The target was a THAP4-like heme-binding beta-barrel domain-containing protein from Pseudomonadota, and the binder was a minibinder of 77 residues.

Target sequence: MKKLLALGITAAISAPVMAEHSTIDGMDFGPLTPLVGTWKSVETGGVDMSPGQTDSAVGKGGPAVTPFYEVMTFEVAADATNASDQYLVALYYKQEVFRKADDSKFHDQRGYLIYDQENQIVYNSFCVPRTTCVTAEGPAGNTMILKASVRGIAESEYMTANAKTTDFIINMSISDDTLTYSQTTSLDIYGKPFAHTDTSTLEKVK

Starting design: QEEEDEENRKILYEQIKRMFRAFFPDTEELEELIDLMKDLTLEDLVELFQKFVLNQLNMEELLEEAREMLEENRRRR

The predicted pose of the binder on its target:
Amino acid sequence: MKKLLALGITAAISAPVMAEHSTIDGMDFGPLTPLVGTWKSVETGGVDMSPGQTDSAVGKGGPAVTPFYEVMTFEVAADATNASDQYLVALYYKQEVFRKADDSKFHDQRGYLIYDQENQIVYNSFCVPRTTCVTAEGPAGNTMILKASVRGIAESEYMTANAKTTDFIINMSISDDTLTYSQTTSLDIYGKPFAHTDTSTLEKVK
Amino acid sequence: QEEEDEENRKILYEQIKRMFRAFFPDTEELEELIDLMKDLTLEDLVELFQKFVLNQLNMEELLEEAREMLEENRRRR
């Protein structure tokens, strides 16, 4: 017994969430879109947990805790196409970090946050003045985990010999008015592994 | 030194709390973790947070770690 089912499929007209996919300069930055602009630390700012230096109160290689505040700026950088296939859009950012105790500059970073819409990947490519550069990657979202292994790490011969970077992980959470991150840069330093860890919360400057 | 460590502990606690509220769903388990962290030392907070980021601990693992740290603190007293 054969009966043809009548097809009465009404295609649901579901517009994509256009606010979530709004473009800037003709480029779709997806979950990175809220970042464009200037950000400053909230009251609690951030905390750095770094390997103690020879004369520190925590001893050589112990966890030194440093409260900080920072300013970050994000701006549209460019698009790119890799291997005639992978299309990318990038934000350029500047990060300037200061000790809460005395306002001295503590950390400086320049980098990109990069979005691959087709594959739903975010990349973070950055360099710091201590001669280390990183390219981390992970699934796109408003909450992200981006990772790099040795393949994604480039550093000077001195750093490899004396404070080798073995791994990098960053957790990021992005909303319209709040940016929170936590990251670990794994080091082989003073003859042992150390998880150099930072966490910070920023709010957007209007 | 002891005063500086307590101020750093308060700053670190508040920043970790903000981070966890941004990263994890708003559940009773999260509020329990936040309450447990109030009683952790600066060294314990550093260790907990380093483990969280490095090993990508979930809520159950974070609670277990925090409880173990508090139990260890009791044994030392």
């Amino acid at each position: 017994m054969k009966k043809l089912l009548a097809l009465g499929i009404t295609a649901a007209i579901s517009a994509p969430v256009m606010a979530e996919h709004s473009t800037i300069d003709g480029m779709d930055f997806g979950p990175l879109t809220p970042l464009v602009g200037t950000w400053k630390s909230v009251e609690t700012g951030g905390v750095d947990m770094s390997p103690g230096q020879t004369d520190s109160a925590v001893g050589k290689g112990g966890p030194a805790v440093t409260p900080f505040y920072e300013v970050m700026t994000f701006e549209v950088a460019a698009d790119a196409t890799n291997a005639s296939d992978q299309y990318l859009v990038a934000l350029y950012y500047k990060q300037e970090v200061f000790r809460k105790a005395d306002d001295s500059k503590f950390h400086d970073q320049r980098g990109y946050l990069i979005y691959d819409q087709e594959n739903q990947i975010v990349y973070n490519s950055f360099c710091v003045p201590r001669t280390t550069c990183v390219t981390a990657e992970g699934p796109a979202g408003n909450t992200m985990i981006l990772k790099a292994s040795v393949r994604g790490i480039a550093e000077s011969e001195y750093m490899t010999a004396n404070a080798k970077t073995t791994d990098f992980i960053i957790n990021m959470s992005i909303s319209d008015d709040t940016l929170t991150y936590s990251q670990t840069t794994s080091l082989d330093i003073y003859g042992k592994p150390f998880a150099h860890t930072d966490t910070s919360t920023l709010e957007k400057v209007k | 030194q002891e005063e500086e460590d307590e101020e750093n502990r308060k700053i670190l606690y508040e920043q970790i709390k903000r981070m966890f509220r941004a990263f994890f769903p708003d559940t009773e388990e999260l509020e329990e973790l936040i309450d447990l962290m109030k009683d952790l030392t600066l060294e314990d907070l550093v260790e907990l947070f380093q483990k969280f980021v490095l090993n990508q601990l979930n809520m159950e693992e974070l609670l277990e770690e925090a409880r173990e740290m508090l139990e260890e603190n009791r044994r030392r007293r």

Every structure and outcome described here was computed, and no binding has been measured.

In the starting model, helices 1 and 3 of the binder lay across strands of the target. On helix 1, L12 packed on the target's V47 and M49, and N8 and I11 reached V65 and P67. Q15 hydrogen-bonded to T199 and T201, R18 to T44, and F23 filled a patch formed by T143, I145 and N171. On helix 3, L42 met V65, V46 met M49, and F49 lay against S182, T197 and T199. The side chain of Q50 hydrogen-bonded to the backbone of A195, and V53 packed near S182 and T184. Just beyond the helix, Q56 hydrogen-bonded to N171. This design was the first parent sequence.

## Variant 1: positions 12 and 54

The mutations were L to M at position 12 and L to N at position 54. Relative to the parent sequence, the pair was predicted to bind far worse. M12 kept the target's V47 and M49 and added V65, while N54 gained a hydrogen bond to T184. Those contacts looked no poorer than the old ones, so they do not explain the large loss. The parent sequence stayed as it was.

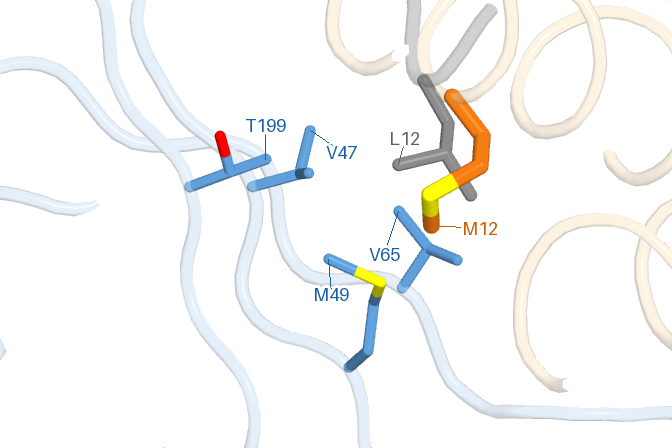
L to M at position 12, with the old side chain in gray, the new one in orange and the target's V47, M49, V65 and T199 in blue. Each close-up shows one of several predicted models, with close polar atoms joined by dashes; the text follows the consensus of the predictions, so the two can differ.

## Variant 2: positions 14, 42 and 56

The mutations were E to D at position 14, L to K at position 42 and Q to V at position 56. Bottom line on the three together: poorer predicted binding. D14 lost its contact with the target's T44, and K42 still packed on V65. V56 gave up the hydrogen bond to N171, which its nonpolar side chain could not replace; that may have contributed. The parent sequence was kept.

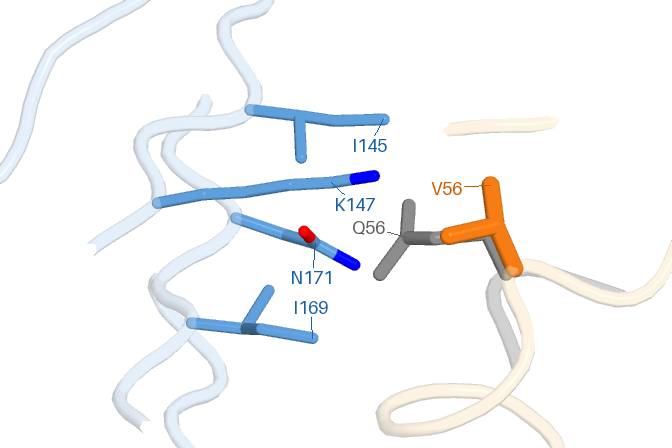
Q to V at position 56, shown with the target's I145, K147, I169 and N171.

## Variant 3: positions 15 and 23

The mutations were Q to R at position 15 and F to I at position 23. Once both were made, the binder was expected to grip the target far more loosely than the parent sequence did. R15 left T199 and T201 for the target's T44 and G46, close to K100, and I23 lost the patch that F23 had covered. Repulsion between the like charges of R15 and K100 may have been part of the cost. The parent sequence did not change.

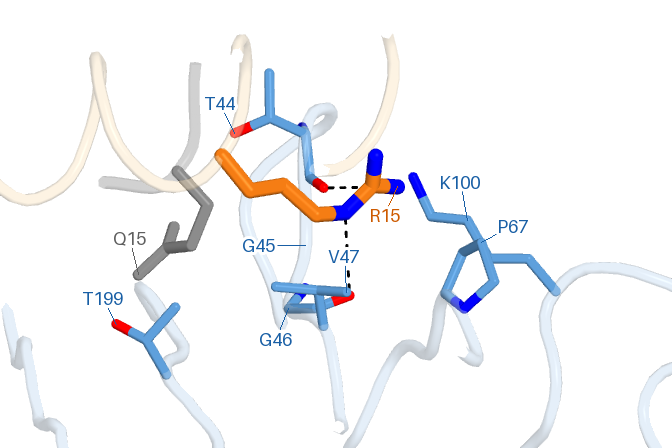
Q to R at position 15, shown with the target's T44, G45, G46, V47, P67, K100 and T199.

## Variant 4: position 49

The single mutation was F to H at position 49, on helix 3. Against the target, the H49 form was predicted to perform better than the parent sequence. F49 had packed on the target's S182, T197 and T199. H49 packed on M49, T197, D198 and T199 and hydrogen-bonded to S182. A polar aromatic ring probably suited these mostly polar neighbors better than a purely nonpolar one. H49 was carried forward into a new parent sequence.

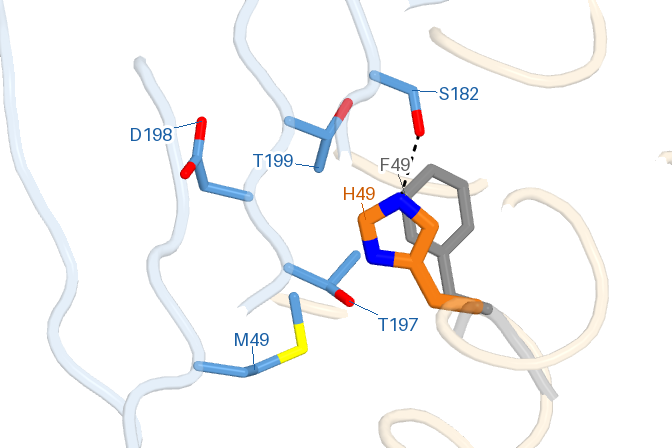
F to H at position 49, shown with the target's M49, S182, T197, D198 and T199.

## Variant 5: positions 23 and 49

The mutations were F to H at position 23 and H to Y at position 49. For this binder, the pair was predicted to hinder binding severely. In the parent sequence F23 now packed on the target's residues N171 to S173 and T180 to S182, but H23 held none of them. Y49 kept M49 and T197 but lost the hydrogen bond to S182, and the whole pose shifted. The loss of the large nonpolar ring at position 23 may have mattered, though the two changes cannot be separated. H49 and F23 both stayed.

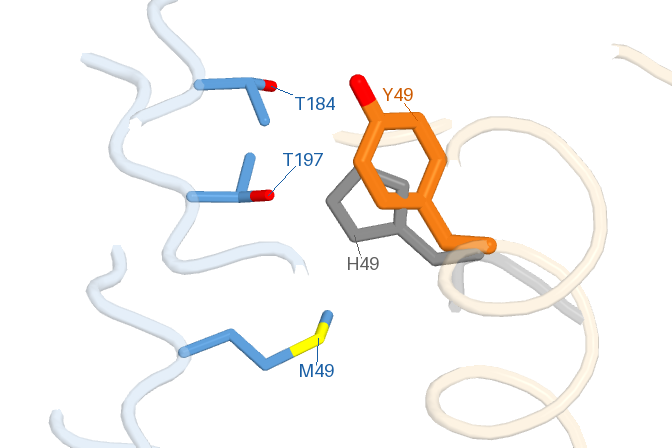
H to Y at position 49, with the old binder laid onto the new pose and the target's M49, T184 and T197 shown.

## Variant 6: positions 19 and 52

The mutations were M to Q at position 19 and F to L at position 52. Relative to the parent sequence, this variant was predicted to bind far worse. Q19 gained hydrogen bonds to the target's S182 and T199 and to the backbone of Y181, whereas L52 lost the slight contact F52 had made with N171 and S182. The added hydrogen bonds would suggest a gain, so the contacts leave the result unexplained. The parent sequence stood.

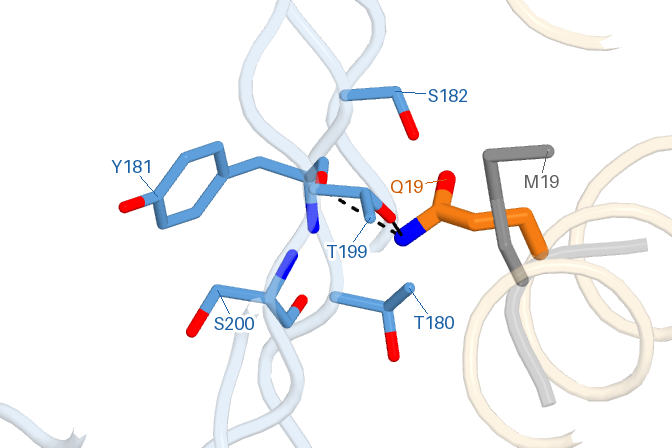
M to Q at position 19, shown with the target's T180, Y181, S182, T199 and S200.

## Variant 7: positions 12 and 23

The mutations were L to R at position 12 and F to Q at position 23. Bottom line on the pair: far poorer predicted binding. The model no longer placed the binder reliably, so no new contacts can be described. In the parent sequence, L12 packed on the target's V47 and M49, and F23 on the patch around M172 and Y181. Putting a charged and a polar side chain at two nonpolar contact points probably removed much of what held the helix there. Neither mutation was kept.

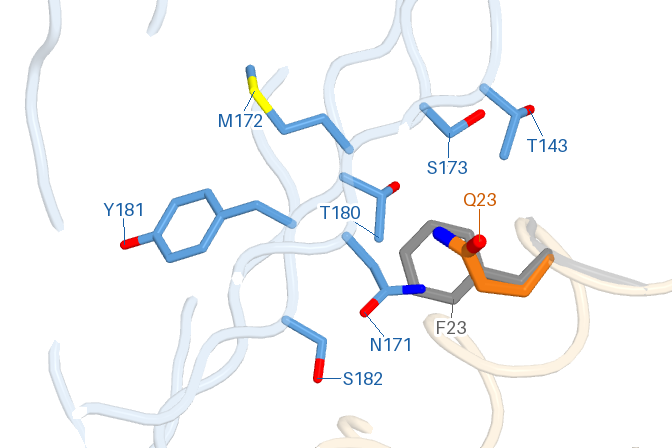
F to Q at position 23, with the variant laid onto the earlier design's pose and the target's T143, N171, M172, S173, T180, Y181 and S182 shown.

## Variant 8: positions 14 and 35

The mutations were E to I at position 14 and D to E at position 35. Once both were made, the binder was expected to grip the target more tightly than the parent sequence did. I14 touched the target's T44 only lightly, as E14 had, and position 35 met nothing before or after. Nearby, I11 now packed on T44, and R18 exchanged its hydrogen bond to T44 for one to the backbone of E43. These small shifts do not clearly account for the gain. Both mutations were carried forward.

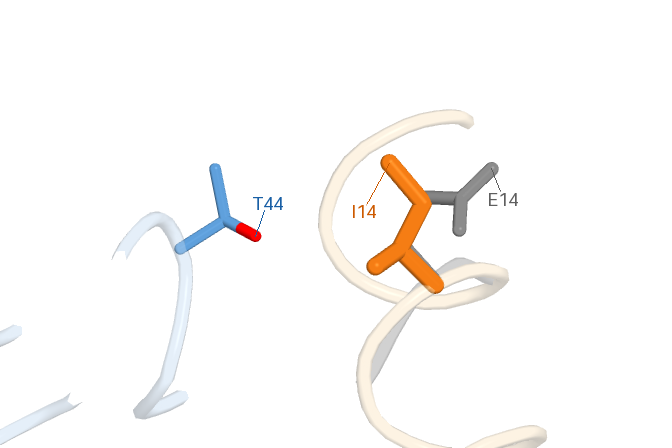
E to I at position 14, shown with the target's T44.

## Variant 9: positions 14, 15 and 18

The mutations were I to M at position 14, Q to F at position 15 and R to G at position 18. Against the target, this form was predicted to perform far worse than the parent sequence. F15 packed on the target's T44 to V47 but lost the hydrogen bonds to T199 and T201. G18, with no side chain, lost V42, T201 and the bond to the backbone of E43. Losing so many polar contacts at once was a likely cause. The parent sequence was retained.

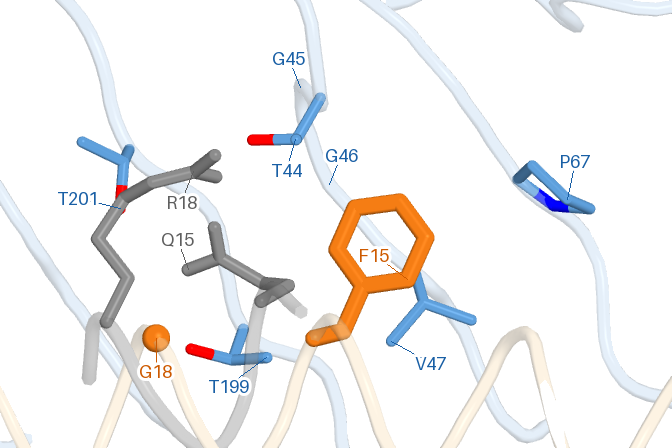
Q to F at position 15 and R to G at position 18, shown with the target's T44, G45, G46, V47, P67, T199 and T201.

## Variant 10: positions 23 and 41

The mutations were F to W at position 23 and T to S at position 41. For this binder, the pair was predicted to hinder binding severely. W23 packed on the target's I145, I169 and N171 and left M172, S173 and T180 to S182. Position 41 touched nothing in either form. The larger ring may have fitted poorly where F23 had sat, at least in this pose. F23 remained in the parent sequence.

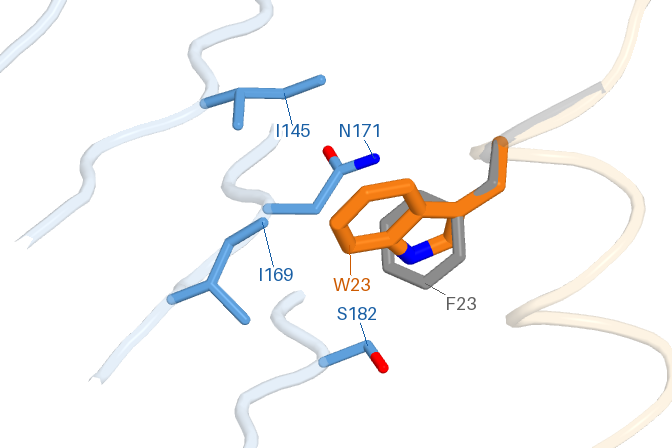
F to W at position 23, with the old binder laid onto the new pose and the target's I145, I169, N171 and S182 shown.

## Variant 11: positions 23, 39 and 53

The mutations were F to W at position 23, D to E at position 39 and V to A at position 53. Relative to the parent sequence, the three together were predicted to bind about the same. This time W23 packed on the target's T143 to I145, N171 and M172. A53 lost the side-chain packing of V53, but its backbone hydrogen-bonded to N171. W23 thus fared differently in different company, and its own effect remains open. The parent sequence was unchanged.

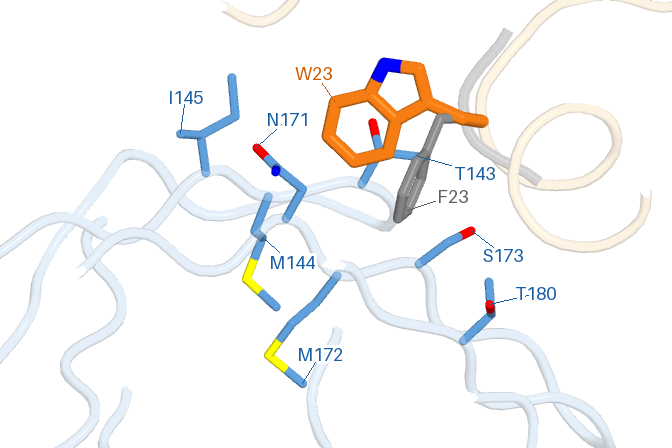
F to W at position 23, shown with the target's T143, M144, I145, N171, M172, S173 and T180.

## Variant 12: positions 11, 50 and 53

The mutations were I to Y at position 11, Q to H at position 50 and V to A at position 53. Bottom line on the set: predicted binding essentially unaffected. Y11 kept the target's T44 and P67 and added hydrogen bonds to the backbone of T44 and G46. H50 gave up A195 for P51 and T197, while A53 packed less. Gains and losses may have balanced. None of the three was carried forward.

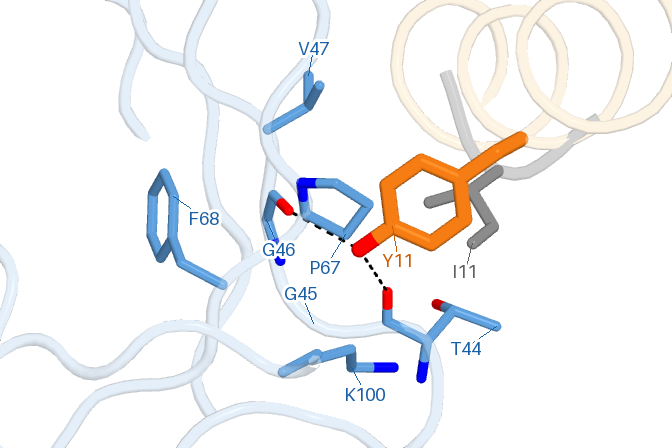
I to Y at position 11, shown with the target's T44, G45, G46, V47, P67, F68 and K100.

## Variant 13: positions 43, 50 and 53

The mutations were E to A at position 43, Q to M at position 50 and V to A at position 53. Once all were made, the binder was expected to grip the target more tightly than the parent sequence did. A43 packed on the target's P63, which E43 had not touched. M50 exchanged the hydrogen bond to the backbone of A195 for packing on P51 and T197, and A53 kept only light contact. Nonpolar side chains facing the two prolines probably helped, but no single mutation can take the credit. All three entered the parent sequence.

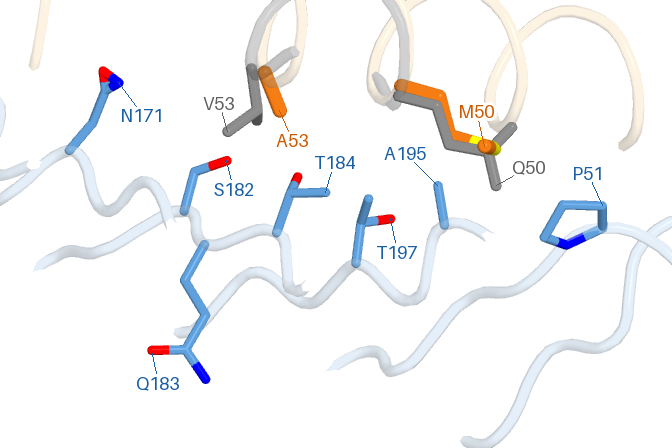
V to A at position 53 and Q to M at position 50, shown with the target's P51, N171, S182, Q183, T184, A195 and T197.

## Variant 14: positions 46 and 52

The mutations were V to E at position 46 and F to M at position 52. Against the target, this form was predicted to perform far worse than the parent sequence. E46 still lay against the target's M49 and P63, while M52 lost N171. A negative charge set against two nonpolar residues was a plausible part of the cost. The parent sequence was kept.

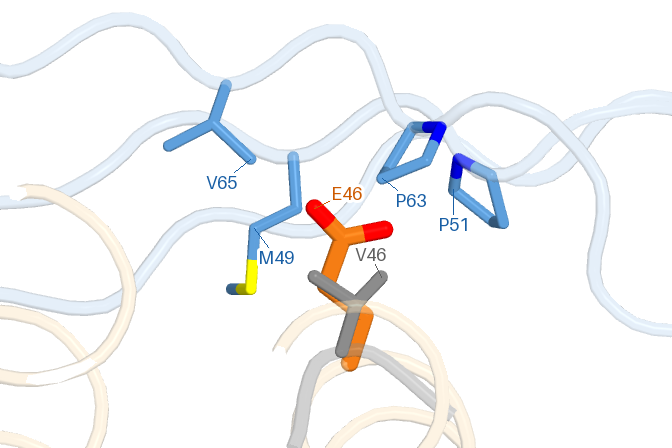
V to E at position 46, shown with the target's M49, P51, P63 and V65.

## Variant 15: position 43

The single mutation was A to L at position 43. For this binder, it was predicted to be binding-neutral. L43 packed on the target's P63, just as A43 had. N8 regained P67 while F23 lost T180. The extra bulk apparently brought no new partner within reach. A43 stayed.

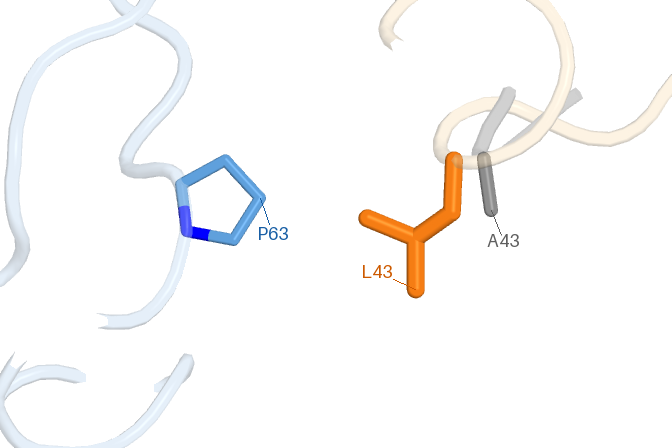
A to L at position 43, shown with the target's P63.

## Variant 16: position 22

The single mutation was A to L at position 22, on helix 1. Relative to the parent sequence, the L22 form was predicted to bind worse. The backbone of A22 had hydrogen-bonded to the target's S173; L22 packed on S173 and T180 without that bond. R18 also lost V42 and the backbone of E43. The larger side chain probably did not fit so close to the strand. A22 was retained.

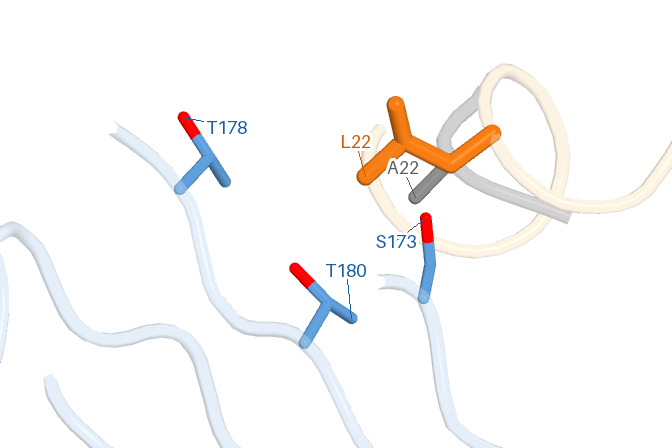
A to L at position 22, shown with the target's S173, T178 and T180.

## Variant 17: positions 8 and 52

The mutations were N to G at position 8 and F to I at position 52. Bottom line on the pair: poorer predicted binding. G8 only grazed the target's V65, on which N8 had packed, and I52 lost N171. Both replacements were smaller, which may explain the lost contact, though their shares cannot be separated. The parent sequence stood as the final design.

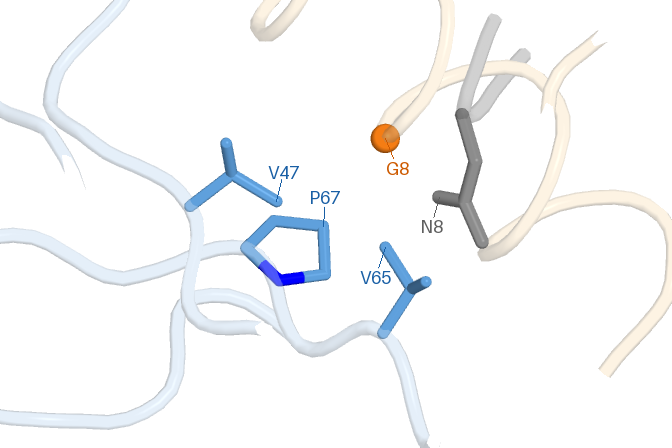
N to G at position 8, shown with the target's V47, V65 and P67.

## The final design

The best design was therefore the parent sequence from variant 13, carrying I14, E35, A43, H49, M50 and A53. It was predicted to bind far better than the starting design.

Final design: QEEEDEENRKILYIQIKRMFRAFFPDTEELEELIELMKDLTLADLVELHMKFALNQLNMEELLEEAREMLEENRRRR

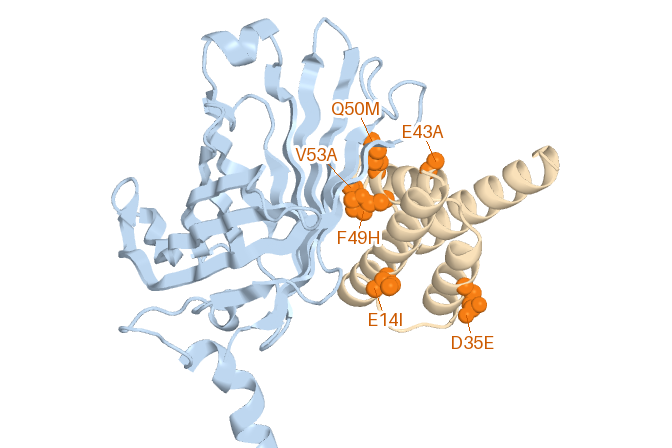
The whole final complex, with the target in pale blue, the binder in pale orange and the side chains that differ from the start as orange spheres.

## What this target wants from a binder

The predictions favor a nonpolar face along the target's V47, M49, P63 and V65, supplied by L12, L42, A43 and V46. Charge at position 12 or 46 appeared only in variants that fared far worse, and even M at 12 did so, each time alongside another mutation. At position 43, A and L served equally well.

F23 is the safest choice for the patch from N171 to S182. I, H and Q there all accompanied large losses, and W gave mixed results. Beside it, position 22 should stay small.

Around S182 and T197 to T201, the predictions favor side chains that can hydrogen-bond: H at position 49, the clearest single gain, and Q at position 15, where R and F both came with large losses. R18 adds polar contacts at the edge. M50 beside P51 and A53 beside S182 belonged to a successful set, but their separate effects are unknown. F52 is best left alone, since L, M and I there all appeared in weaker variants, never by themselves.

Contact lists alone are an uncertain guide: Q at position 19 gained hydrogen bonds in a variant predicted to bind far worse.